Reading a binder through its edits: a VH/VL pair on a DUF3297 family protein

The target is a DUF3297 family protein from Roseateles, and its sequence, which may be one domain of the full protein, is: MTEASNKPALPDHLSIDPRSPHHVAAVFEHDIGILFNGKERVDVEEYCISEGWVKVPAGRTVDRKGRPLLMKLKGKVEAFYK
The starting binder is an antibody Fv, shown as VH and then VL: VH: QVQLVQSGSELKKPGASVKVSCKASGYNIYSHGMNWVRQAPGQGLEWMGWINPLSGKPTYAQGFTGRFVFSLDTSVSTAYLQISSLKAEDTAVYYCARVMREDFGLSSKHSPMDVWGQGTTVTVSS VL: DIQMTQSPSTLSASVGDRVTITCRASQSISNYLAWYQQKPGKAPKLLIYKASTLQSGVPSRFSGSGSGTEFTLTISSLQPDDFATYYCQQYNSYPRTFGQGTKLEIK

Backbone model:
Amino acid sequence: MTEASNKPALPDHLSIDPRSPHHVAAVFEHDIGILFNGKERVDVEEYCISEGWVKVPAGRTVDRKGRPLLMKLKGKVEAFYK
Amino acid sequence: QVQLVQSGSELKKPGASVKVSCKASGYNIYSHGMNWVRQAPGQGLEWMGWINPLSGKPTYAQGFTGRFVFSLDTSVSTAYLQISSLKAEDTAVYYCARVMREDFGLSSKHSPMDVWGQGTTVTVSS
Amino acid sequence: DIQMTQSPSTLSASVGDRVTITCRASQSISNYLAWYQQKPGKAPKLLIYKASTLQSGVPSRFSGSGSGTEFTLTISSLQPDDFATYYCQQYNSYPRTFGQGTKLEIK
Repeated sequence: MTEASNKPALPDHLSIDPRSPHHVAAVFEHDIGILFNGKERVDVEEYCISEGWVKVPAGRTVDRKGRPLLMKLKGKVEAFYK
Repeated sequence: QVQLVQSGSELKKPGASVKVSCKASGYNIYSHGMNWVRQAPGQGLEWMGWINPLSGKPTYAQGFTGRFVFSLDTSVSTAYLQISSLKAEDTAVYYCARVMREDFGLSSKHSPMDVWGQGTTVTVSS
Repeated sequence: DIQMTQSPSTLSASVGDRVTITCRASQSISNYLAWYQQKPGKAPKLLIYKASTLQSGVPSRFSGSGSGTEFTLTISSLQPDDFATYYCQQYNSYPRTFGQGTKLEIK
């Protein structure tokens, strides 16, 4: 329990993409769980709690650079340190 | 489809340096951590450490805190292992191995290695 | 550091045999145990994680069991493709540590 008090607050909007303005490197030094509609998802690449969505890979579909395409799923989002 | 392709074998003299590359495809390199694993000739597997692609922070096993440097260039989807001041005992196959992702944070304490590069043989001899 | 000890070091068996490889941890690792297969000249391949969860694409003849300090990998009907060295690995704690390997030789 004690190390949770030294972690930065999880942002409302967070992306794993280092080019995103919503990328916060310090939080990614810790394990982070995401609940989407009450169920944990492990494939989330971006979330926004206040707007109520997550972005996840759209199956095996990739763009012209081989990066997975993302799809936005609307619903209730909660983030927490594991 | 997910693939890690490493640079070719290297023959080096003691005291030289080597930089092994590990190019990722089929996934975003920043979506998974990257381990480095050593296998000396005829020996088992030895974990060298890993690098967090989001923070850029490496973690080294105790025997690898000096001459070994992990780095990333996300713009070319490539992880690197640099070994300086090469010694004969550095002769080994070096693997990159992707952290299996089971959370959003990518620093997961409890994750195995789900995809491996083909390995790079580094031979250090006089 | 958590030491991982495999037995046997070498195992000879025939196609169709049921084989079991064991792995012992020097202290409890809960179920944070993976099994890898490595063929000569090739990279290791993940077979099993969380002691008993089969990785996608791995044939169902492979299975794992155990928790705490004692773990097993079982091949229910040995195939020619299963000639390899098998490693257990704990990922409960840093540093990650591997067993010394079990070489499976097919008669």
Every structure and every effect described here is computed by a model, and none has been checked at the bench.

Is the VH G26I + S108A mutant predicted to bind the target more tightly than the baseline, here the starting binder? Residues are numbered sequentially along each chain. Gly26 is in CDR-H1 and Ser108 in CDR-H3. The model cannot place the starting binder reliably on the target, so what either residue touches is unknown.
Result: No, just as tightly, by prediction. Ile26 makes slight contact with target Val62, Gly66 and Pro68, and Ala108 makes no lasting contact. Two small nonpolar additions that find so little to hold probably add little. The baseline stays as it was.

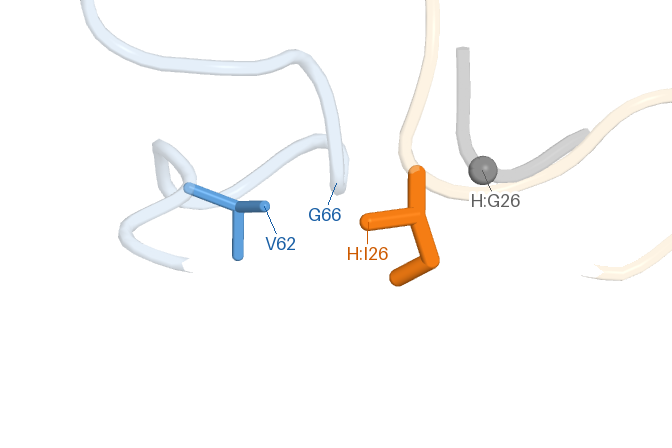
Close-up of VH G26I near target Val62 and Gly66, with the old side chain in gray, the new one in orange and target residues in blue. In every panel, a dashed line is a polar contact in that particular model; the text counts only contacts that most of the models share.

Does VH S108K confer improved recognition of the target, according to the model? This edit returns to CDR-H3 position 108, in the starting binder. What Ser108 touches there is still unknown, for want of a reliable placement.
Result: Yes, recognition is predicted to improve, and by a large margin. Lys108 comes just within reach of target Asp31. Attraction between a positive side chain and a negative one is a likely contributor, though so light a contact hardly accounts for the whole gain. S108K is carried forward as the new baseline.

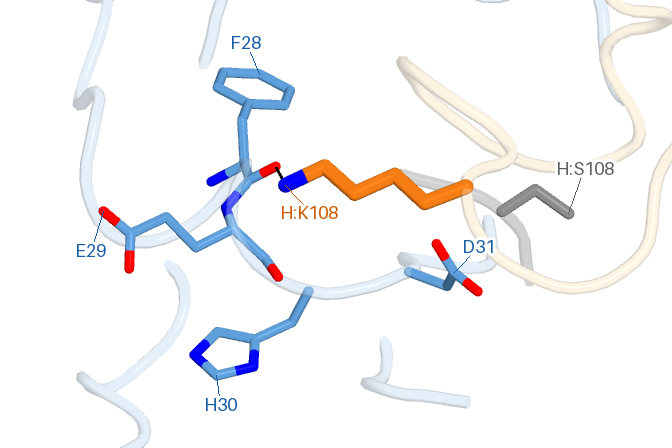
Close-up of VH S108K, with target Phe28, Glu29, His30 and Asp31 drawn.

Before I put VH G105R + L106R on the order sheet, tell me: is it predicted to hurt binding? Both residues are in CDR-H3. In the baseline, Gly105 lightly contacts target Phe28, and Leu106 does the same with target Ile16.
Result: Yes, predicted binding suffers badly. The model no longer finds a dependable placement, so no new contacts can be read. Two long, positively charged side chains are probably a poor match for nonpolar Phe28 and Ile16, but the pair does not show which edit does the damage. The baseline is unchanged.

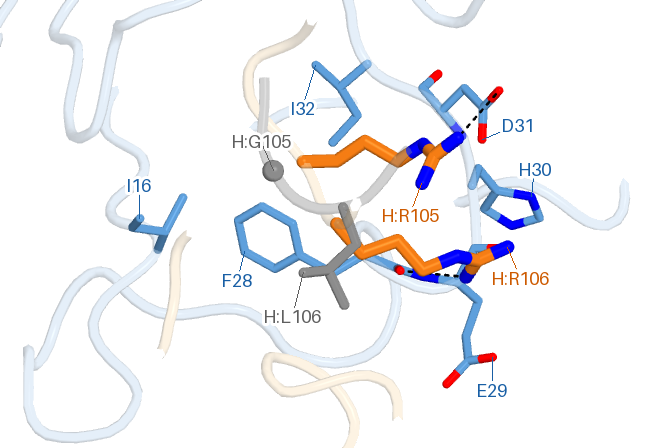
Close-up of VH G105R + L106R, with target Ile16, Phe28, Glu29, His30, Asp31 and Ile32 drawn.

Could VH G105D cost the binder some of its predicted grip on the target? This mutant changes Gly105 alone, the CDR-H3 residue that lightly contacts target Phe28 in the baseline.
Result: Yes, the grip is predicted to loosen, by a large margin. Again the model offers no trustworthy placement. With a single edit, the loss belongs to Asp105 itself. A negative charge beside nonpolar Phe28 is a plausible cause. The baseline stays.

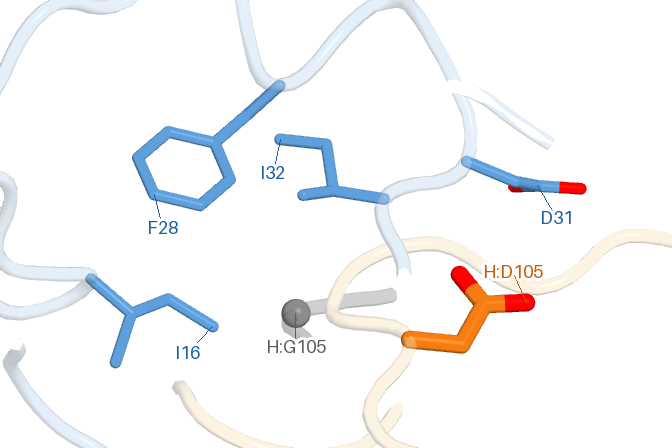
Close-up of VH G105D laid onto the earlier design's pose, with target Ile16, Phe28, Asp31 and Ile32 drawn.

Is the VH K109R mutant worth synthesizing if my goal is a binder predicted to hold the target more tightly? Lys109 is near the end of CDR-H3 and has no lasting contact with the target in the baseline. The edit keeps the positive charge and changes the shape of the group that carries it.
Result: No, it is predicted to bind worse, by a plain margin. Arg109 makes no lasting contact either, so the contacts leave this loss unexplained. The baseline stays.

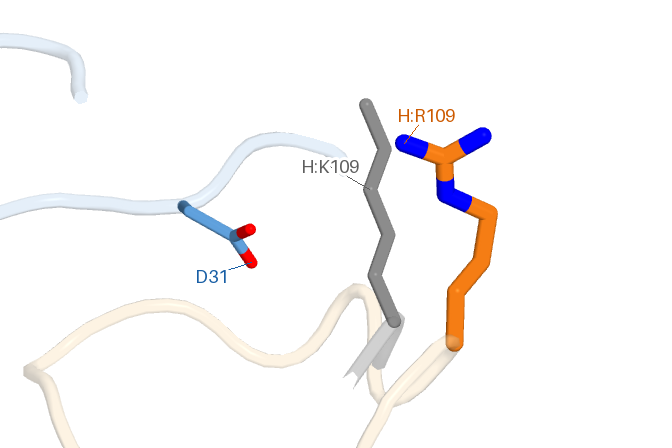
Close-up of VH K109R, with target Asp31 drawn.

Is the VH N28Q + F104Y mutant predicted to bind more tightly than the baseline does? In CDR-H1, Asn28 hydrogen-bonds to target Glu45 and lies against target Pro68. In CDR-H3, Phe104 is surrounded by target Leu14, Ile16, Phe28, Ile32, Ile34, Val44, Glu45 and Tyr47, and its backbone hydrogen-bonds to the backbone of Ile32.
Result: No, far less tightly, by prediction. No reliable placement remains. Tyr104 keeps the ring but brings a polar hydroxyl into mostly nonpolar surroundings, which may be costly. Gln28 could share the blame, since the edits came together. The baseline stays.

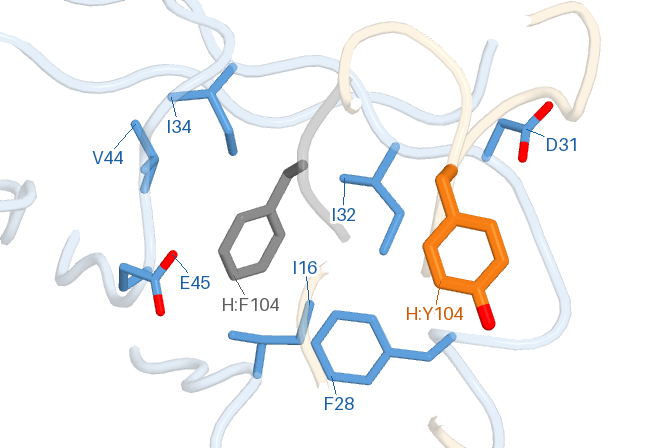
Close-up of VH F104Y laid onto the earlier design's pose, with target Ile16, Phe28, Asp31, Ile32, Ile34, Val44 and Glu45 drawn.

Does VH L106P + K109R confer improved recognition of the target in the model? Both edits are in CDR-H3. In the baseline, Leu106 lightly contacts target Ile16, while Lys109 holds nothing steadily.
Result: Yes, recognition is predicted to improve, by a plain margin. Pro106 has no lasting contact, and Arg109 now comes close to target Asp31, its opposite in charge. K109R alone is predicted to be harmful, so L106P seems to help when Arg109 is present; whether it helps beside Lys109 is untested. Both edits are carried into the new baseline.

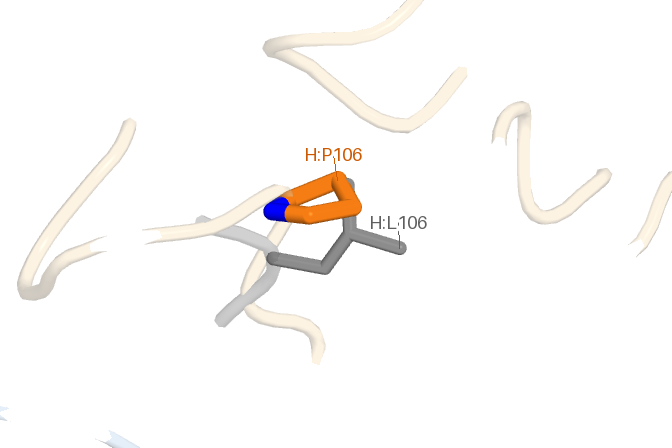
Close-up of VH L106P, with no target residue close enough to be drawn.

Before I put VH Y27V + F104V on the order sheet, tell me: is it predicted to hurt binding? In CDR-H1, Tyr27 lightly contacts target Gly66 and Pro68. Phe104, in CDR-H3, keeps all its earlier neighbors and now also meets target Glu46.
Result: Yes, predicted binding suffers badly, and the placement becomes unreliable. Val104 is nonpolar but smaller than Phe and has no ring, so it probably fills the site less well. The pair leaves the share due to Tyr27 unknown. The baseline stays.

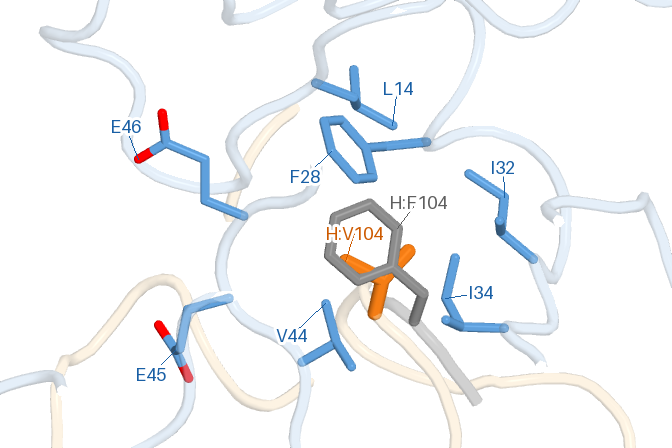
Close-up of VH F104V, with target Leu14, Phe28, Ile32, Ile34, Val44, Glu45 and Glu46 drawn.

Could VH S31D + G105P cost the binder some of its predicted grip? Ser31, in CDR-H1, hydrogen-bonds to target Glu45. Gly105, in CDR-H3, lightly contacts target Ile16 and Phe28.
Result: Yes, the grip is predicted to loosen greatly. Pro105 gains contact with target Phe28, Asp31 and Ile32, and the backbone of VH Leu54 gains a hydrogen bond to target His23. Yet VH Asp31 now sits near target Glu45, and VH Asn28 loses its hydrogen bond to that same residue. Repulsion between the two negative charges is a likely factor, though the edits are not separated. The baseline stays.

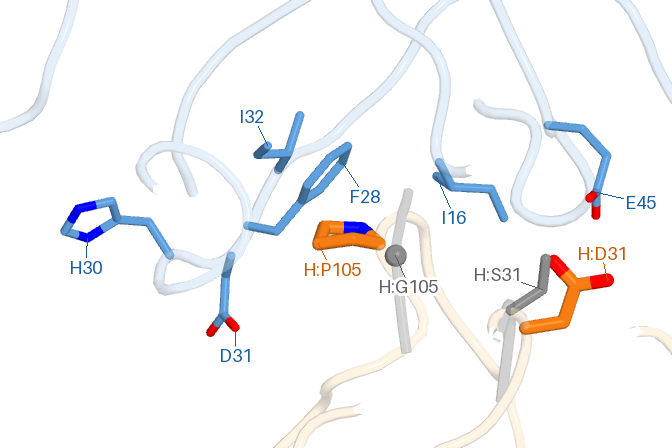
Close-up of VH S31D + G105P, with target Ile16, Phe28, His30, Asp31, Ile32 and Glu45 drawn.

Is the VH Y27L + L54F mutant worth synthesizing if my goal is a tighter fit, as the model predicts it? Tyr27, in CDR-H1, lightly contacts target Gly66 and Pro68. Leu54, in CDR-H2, rests against target Ile16, Pro18, His23 and Phe28.
Result: No, it is predicted to bind worse, by a plain margin. Phe54 keeps all four of Leu54's neighbors, Leu27 adds a light contact with target Arg67, and VH Gln1 reaches target Arg60. Nothing in these contacts explains the loss. The baseline stays.

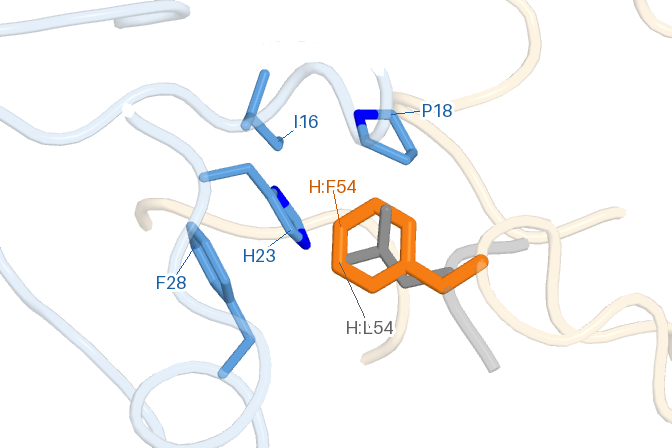
Close-up of VH L54F, with target Ile16, Pro18, His23 and Phe28 drawn.

Is the VH Y30K + F104V mutant predicted to bind more tightly than the baseline does? Tyr30, in CDR-H1, lies against target Ile16, Asp17 and Pro18 and hydrogen-bonds to Asp17. Phe104 holds its place among the nonpolar target residues.
Result: No, far less tightly, by prediction, with no dependable placement. Losing the ring at position 104 is again a reasonable suspect, but Lys30 also gives up an aromatic ring, and the pair cannot tell the two apart. The baseline stays.

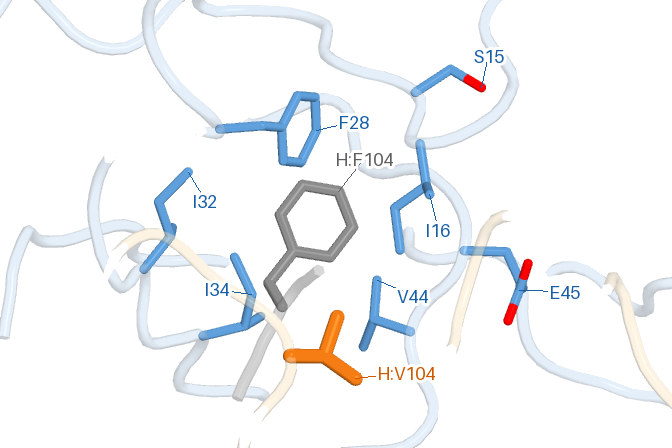
Close-up of VH F104V laid onto the earlier design's pose, with target Ser15, Ile16, Phe28, Ile32, Ile34, Val44 and Glu45 drawn.

Does VH N28T + D103G confer improved recognition of the target in the model? Asn28, in CDR-H1, hydrogen-bonds to target Glu45 and touches target Pro68. Asp103, in CDR-H3, rests against target Lys82 but also sits near target Asp31, which has the same negative charge.
Result: Yes, recognition is predicted to improve, by a plain margin. Thr28 now lies against target Arg67, and Gly103 keeps only light contact with target Ile32, Val42 and Lys82. The side chain of VH Lys108 gains a hydrogen bond to the backbone of target Glu29. Relief from the repulsion at position 103 is a likely reason, although N28T may contribute. Both edits join the new baseline.

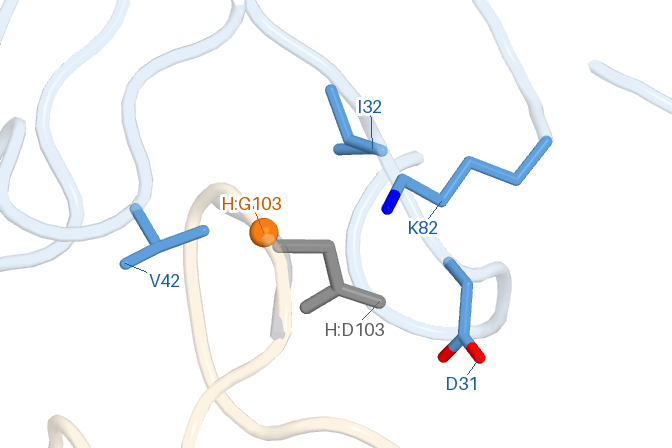
Close-up of VH D103G, with target Asp31, Ile32, Val42 and Lys82 drawn.

Before I put VH F104W on the order sheet, tell me: is it predicted to hurt binding? This mutant changes one CDR-H3 residue, Phe104, whose neighbors on the target now include Ser15 as well.
Result: Yes, predicted binding suffers badly, and no reliable placement is found. Here the loss can be pinned on position 104. Trp is aromatic and largely nonpolar but bigger than Phe, so size is the likely problem. The baseline stays.

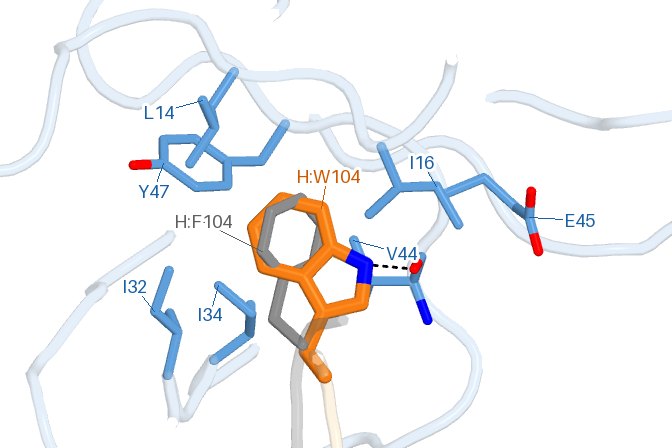
Close-up of VH F104W, with target Leu14, Ile16, Ile32, Ile34, Val44, Glu45 and Tyr47 drawn.

Could VH G103V + S107R cost the binder some of its predicted grip? Both residues are in CDR-H3. Gly103 has light contact with target Ile32, Val42 and Lys82, and Ser107 with target Asp31.
Result: Yes, the grip is predicted to loosen greatly, even though Arg107 forms a salt bridge with target Asp31 and Val103 reaches target Ile16. Elsewhere, VH Ser31 loses its hydrogen bond to target Glu45, and the backbone of VH Glu102 loses its own to target Lys82. These losses may outweigh the new salt bridge. The edits are not separated, and the baseline stays.

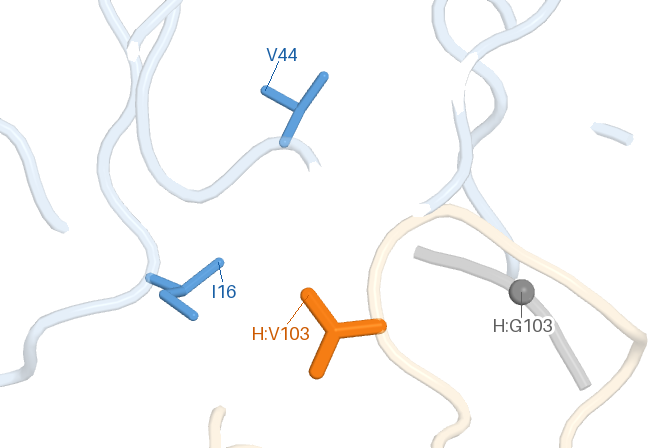
Close-up of VH G103V with the old binder laid onto the new pose, and target Ile16 and Val44 drawn.

Is the VH S31N + F104N mutant worth synthesizing if my goal is a stronger predicted hold on the target? Ser31, in CDR-H1, hydrogen-bonds to target Glu45, and Phe104 fills its nonpolar site.
Result: No, it is predicted to bind far worse, and the placement is lost. Asn104 puts a small polar group where a nonpolar ring was, a probable cause. What Asn31 does by itself remains unknown. The baseline stays.

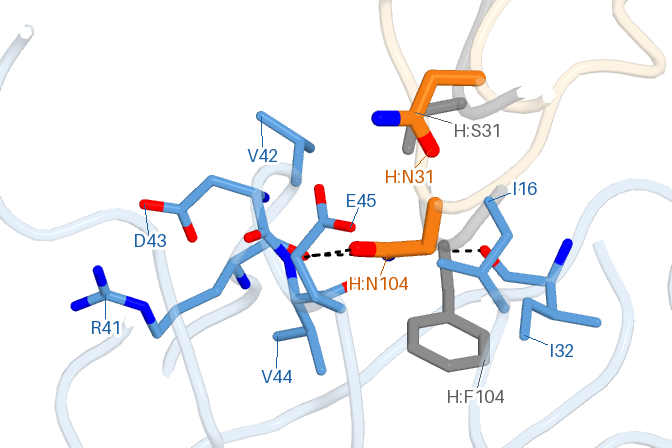
Close-up of VH S31N + F104N, with target Ile16, Ile32, Arg41, Val42, Asp43, Val44 and Glu45 drawn.

Is the VH G103Q + S107I mutant predicted to bind more tightly than the baseline does? In CDR-H3, Gly103 and Ser107 still make only light contacts, the first with target Ile32, Val42 and Lys82, the second with target Asp31.
Result: No, far less tightly, by prediction. Gln103 and Ile107 lightly touch the same residues as before, but VH Phe104 loses contact with target Ser15, and the backbone of VH Lys108 loses its hydrogen bond to target Asp31. Nonpolar Ile beside a charged Asp may be unfavorable, yet these changes look modest for so large a loss. The baseline stays.

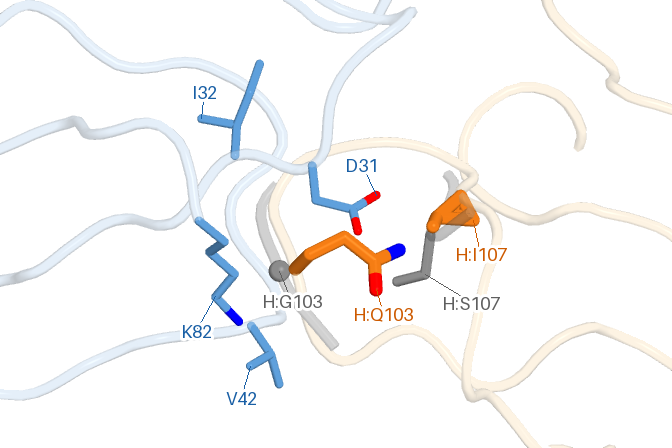
Close-up of VH G103Q + S107I, with target Asp31, Ile32, Val42 and Lys82 drawn.

The best design overall is therefore the N28T + D103G mutant, which also carries S108K, L106P and K109R, all in VH. It is predicted to bind far better than the starting binder, and the model now places it with confidence. Its VH and VL are: VH: QVQLVQSGSELKKPGASVKVSCKASGYTIYSHGMNWVRQAPGQGLEWMGWINPLSGKPTYAQGFTGRFVFSLDTSVSTAYLQISSLKAEDTAVYYCARVMREGFGPSKRHSPMDVWGQGTTVTVSS VL: DIQMTQSPSTLSASVGDRVTITCRASQSISNYLAWYQQKPGKAPKLLIYKASTLQSGVPSRFSGSGSGTEFTLTISSLQPDDFATYYCQQYNSYPRTFGQGTKLEIK

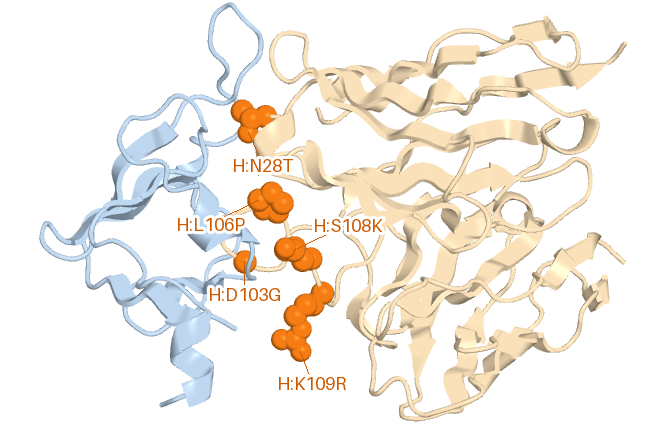
The whole final complex, with the target in pale blue, the binder in pale orange and the side chains that differ from the start as orange spheres.

What does this target want from a binder? The predictions favor a nonpolar ring at the center, VH Phe104, set among target Leu14, Ile16, Phe28, Ile32, Ile34 and Val44. Trp fails there alone; Tyr, Val and Asn fail only in pairs, so their evidence is weaker. Around that center, the predictions favor positive side chains facing the target's acids. VH Lys108 forms a salt bridge with target Glu29, and VH Arg101, never varied, forms one with target Glu45 and hydrogen-bonds to the backbone of Val42 and Val44. An added positive charge is no guarantee, as S107R shows within its pair.

Small residues look best at two CDR-H3 positions. At 105, Asp fails alone, and Arg and Pro fail in pairs, so Gly is the safe choice. At 103, Gly is part of a winning pair, while Val and Gln appear in losing ones.

In the other loops, the model favors keeping VH Tyr30 against target Ile16, Asp17 and Pro18, VH Leu54 against Ile16, Pro18, His23 and Phe28, and VH Ser31 hydrogen-bonded to Glu45. Changes at all three have been tried only in losing pairs, so their separate value is unsettled. Above all, the predictions advise against new negative charge near target Asp31 and Glu45, and against disturbing the ring at 104.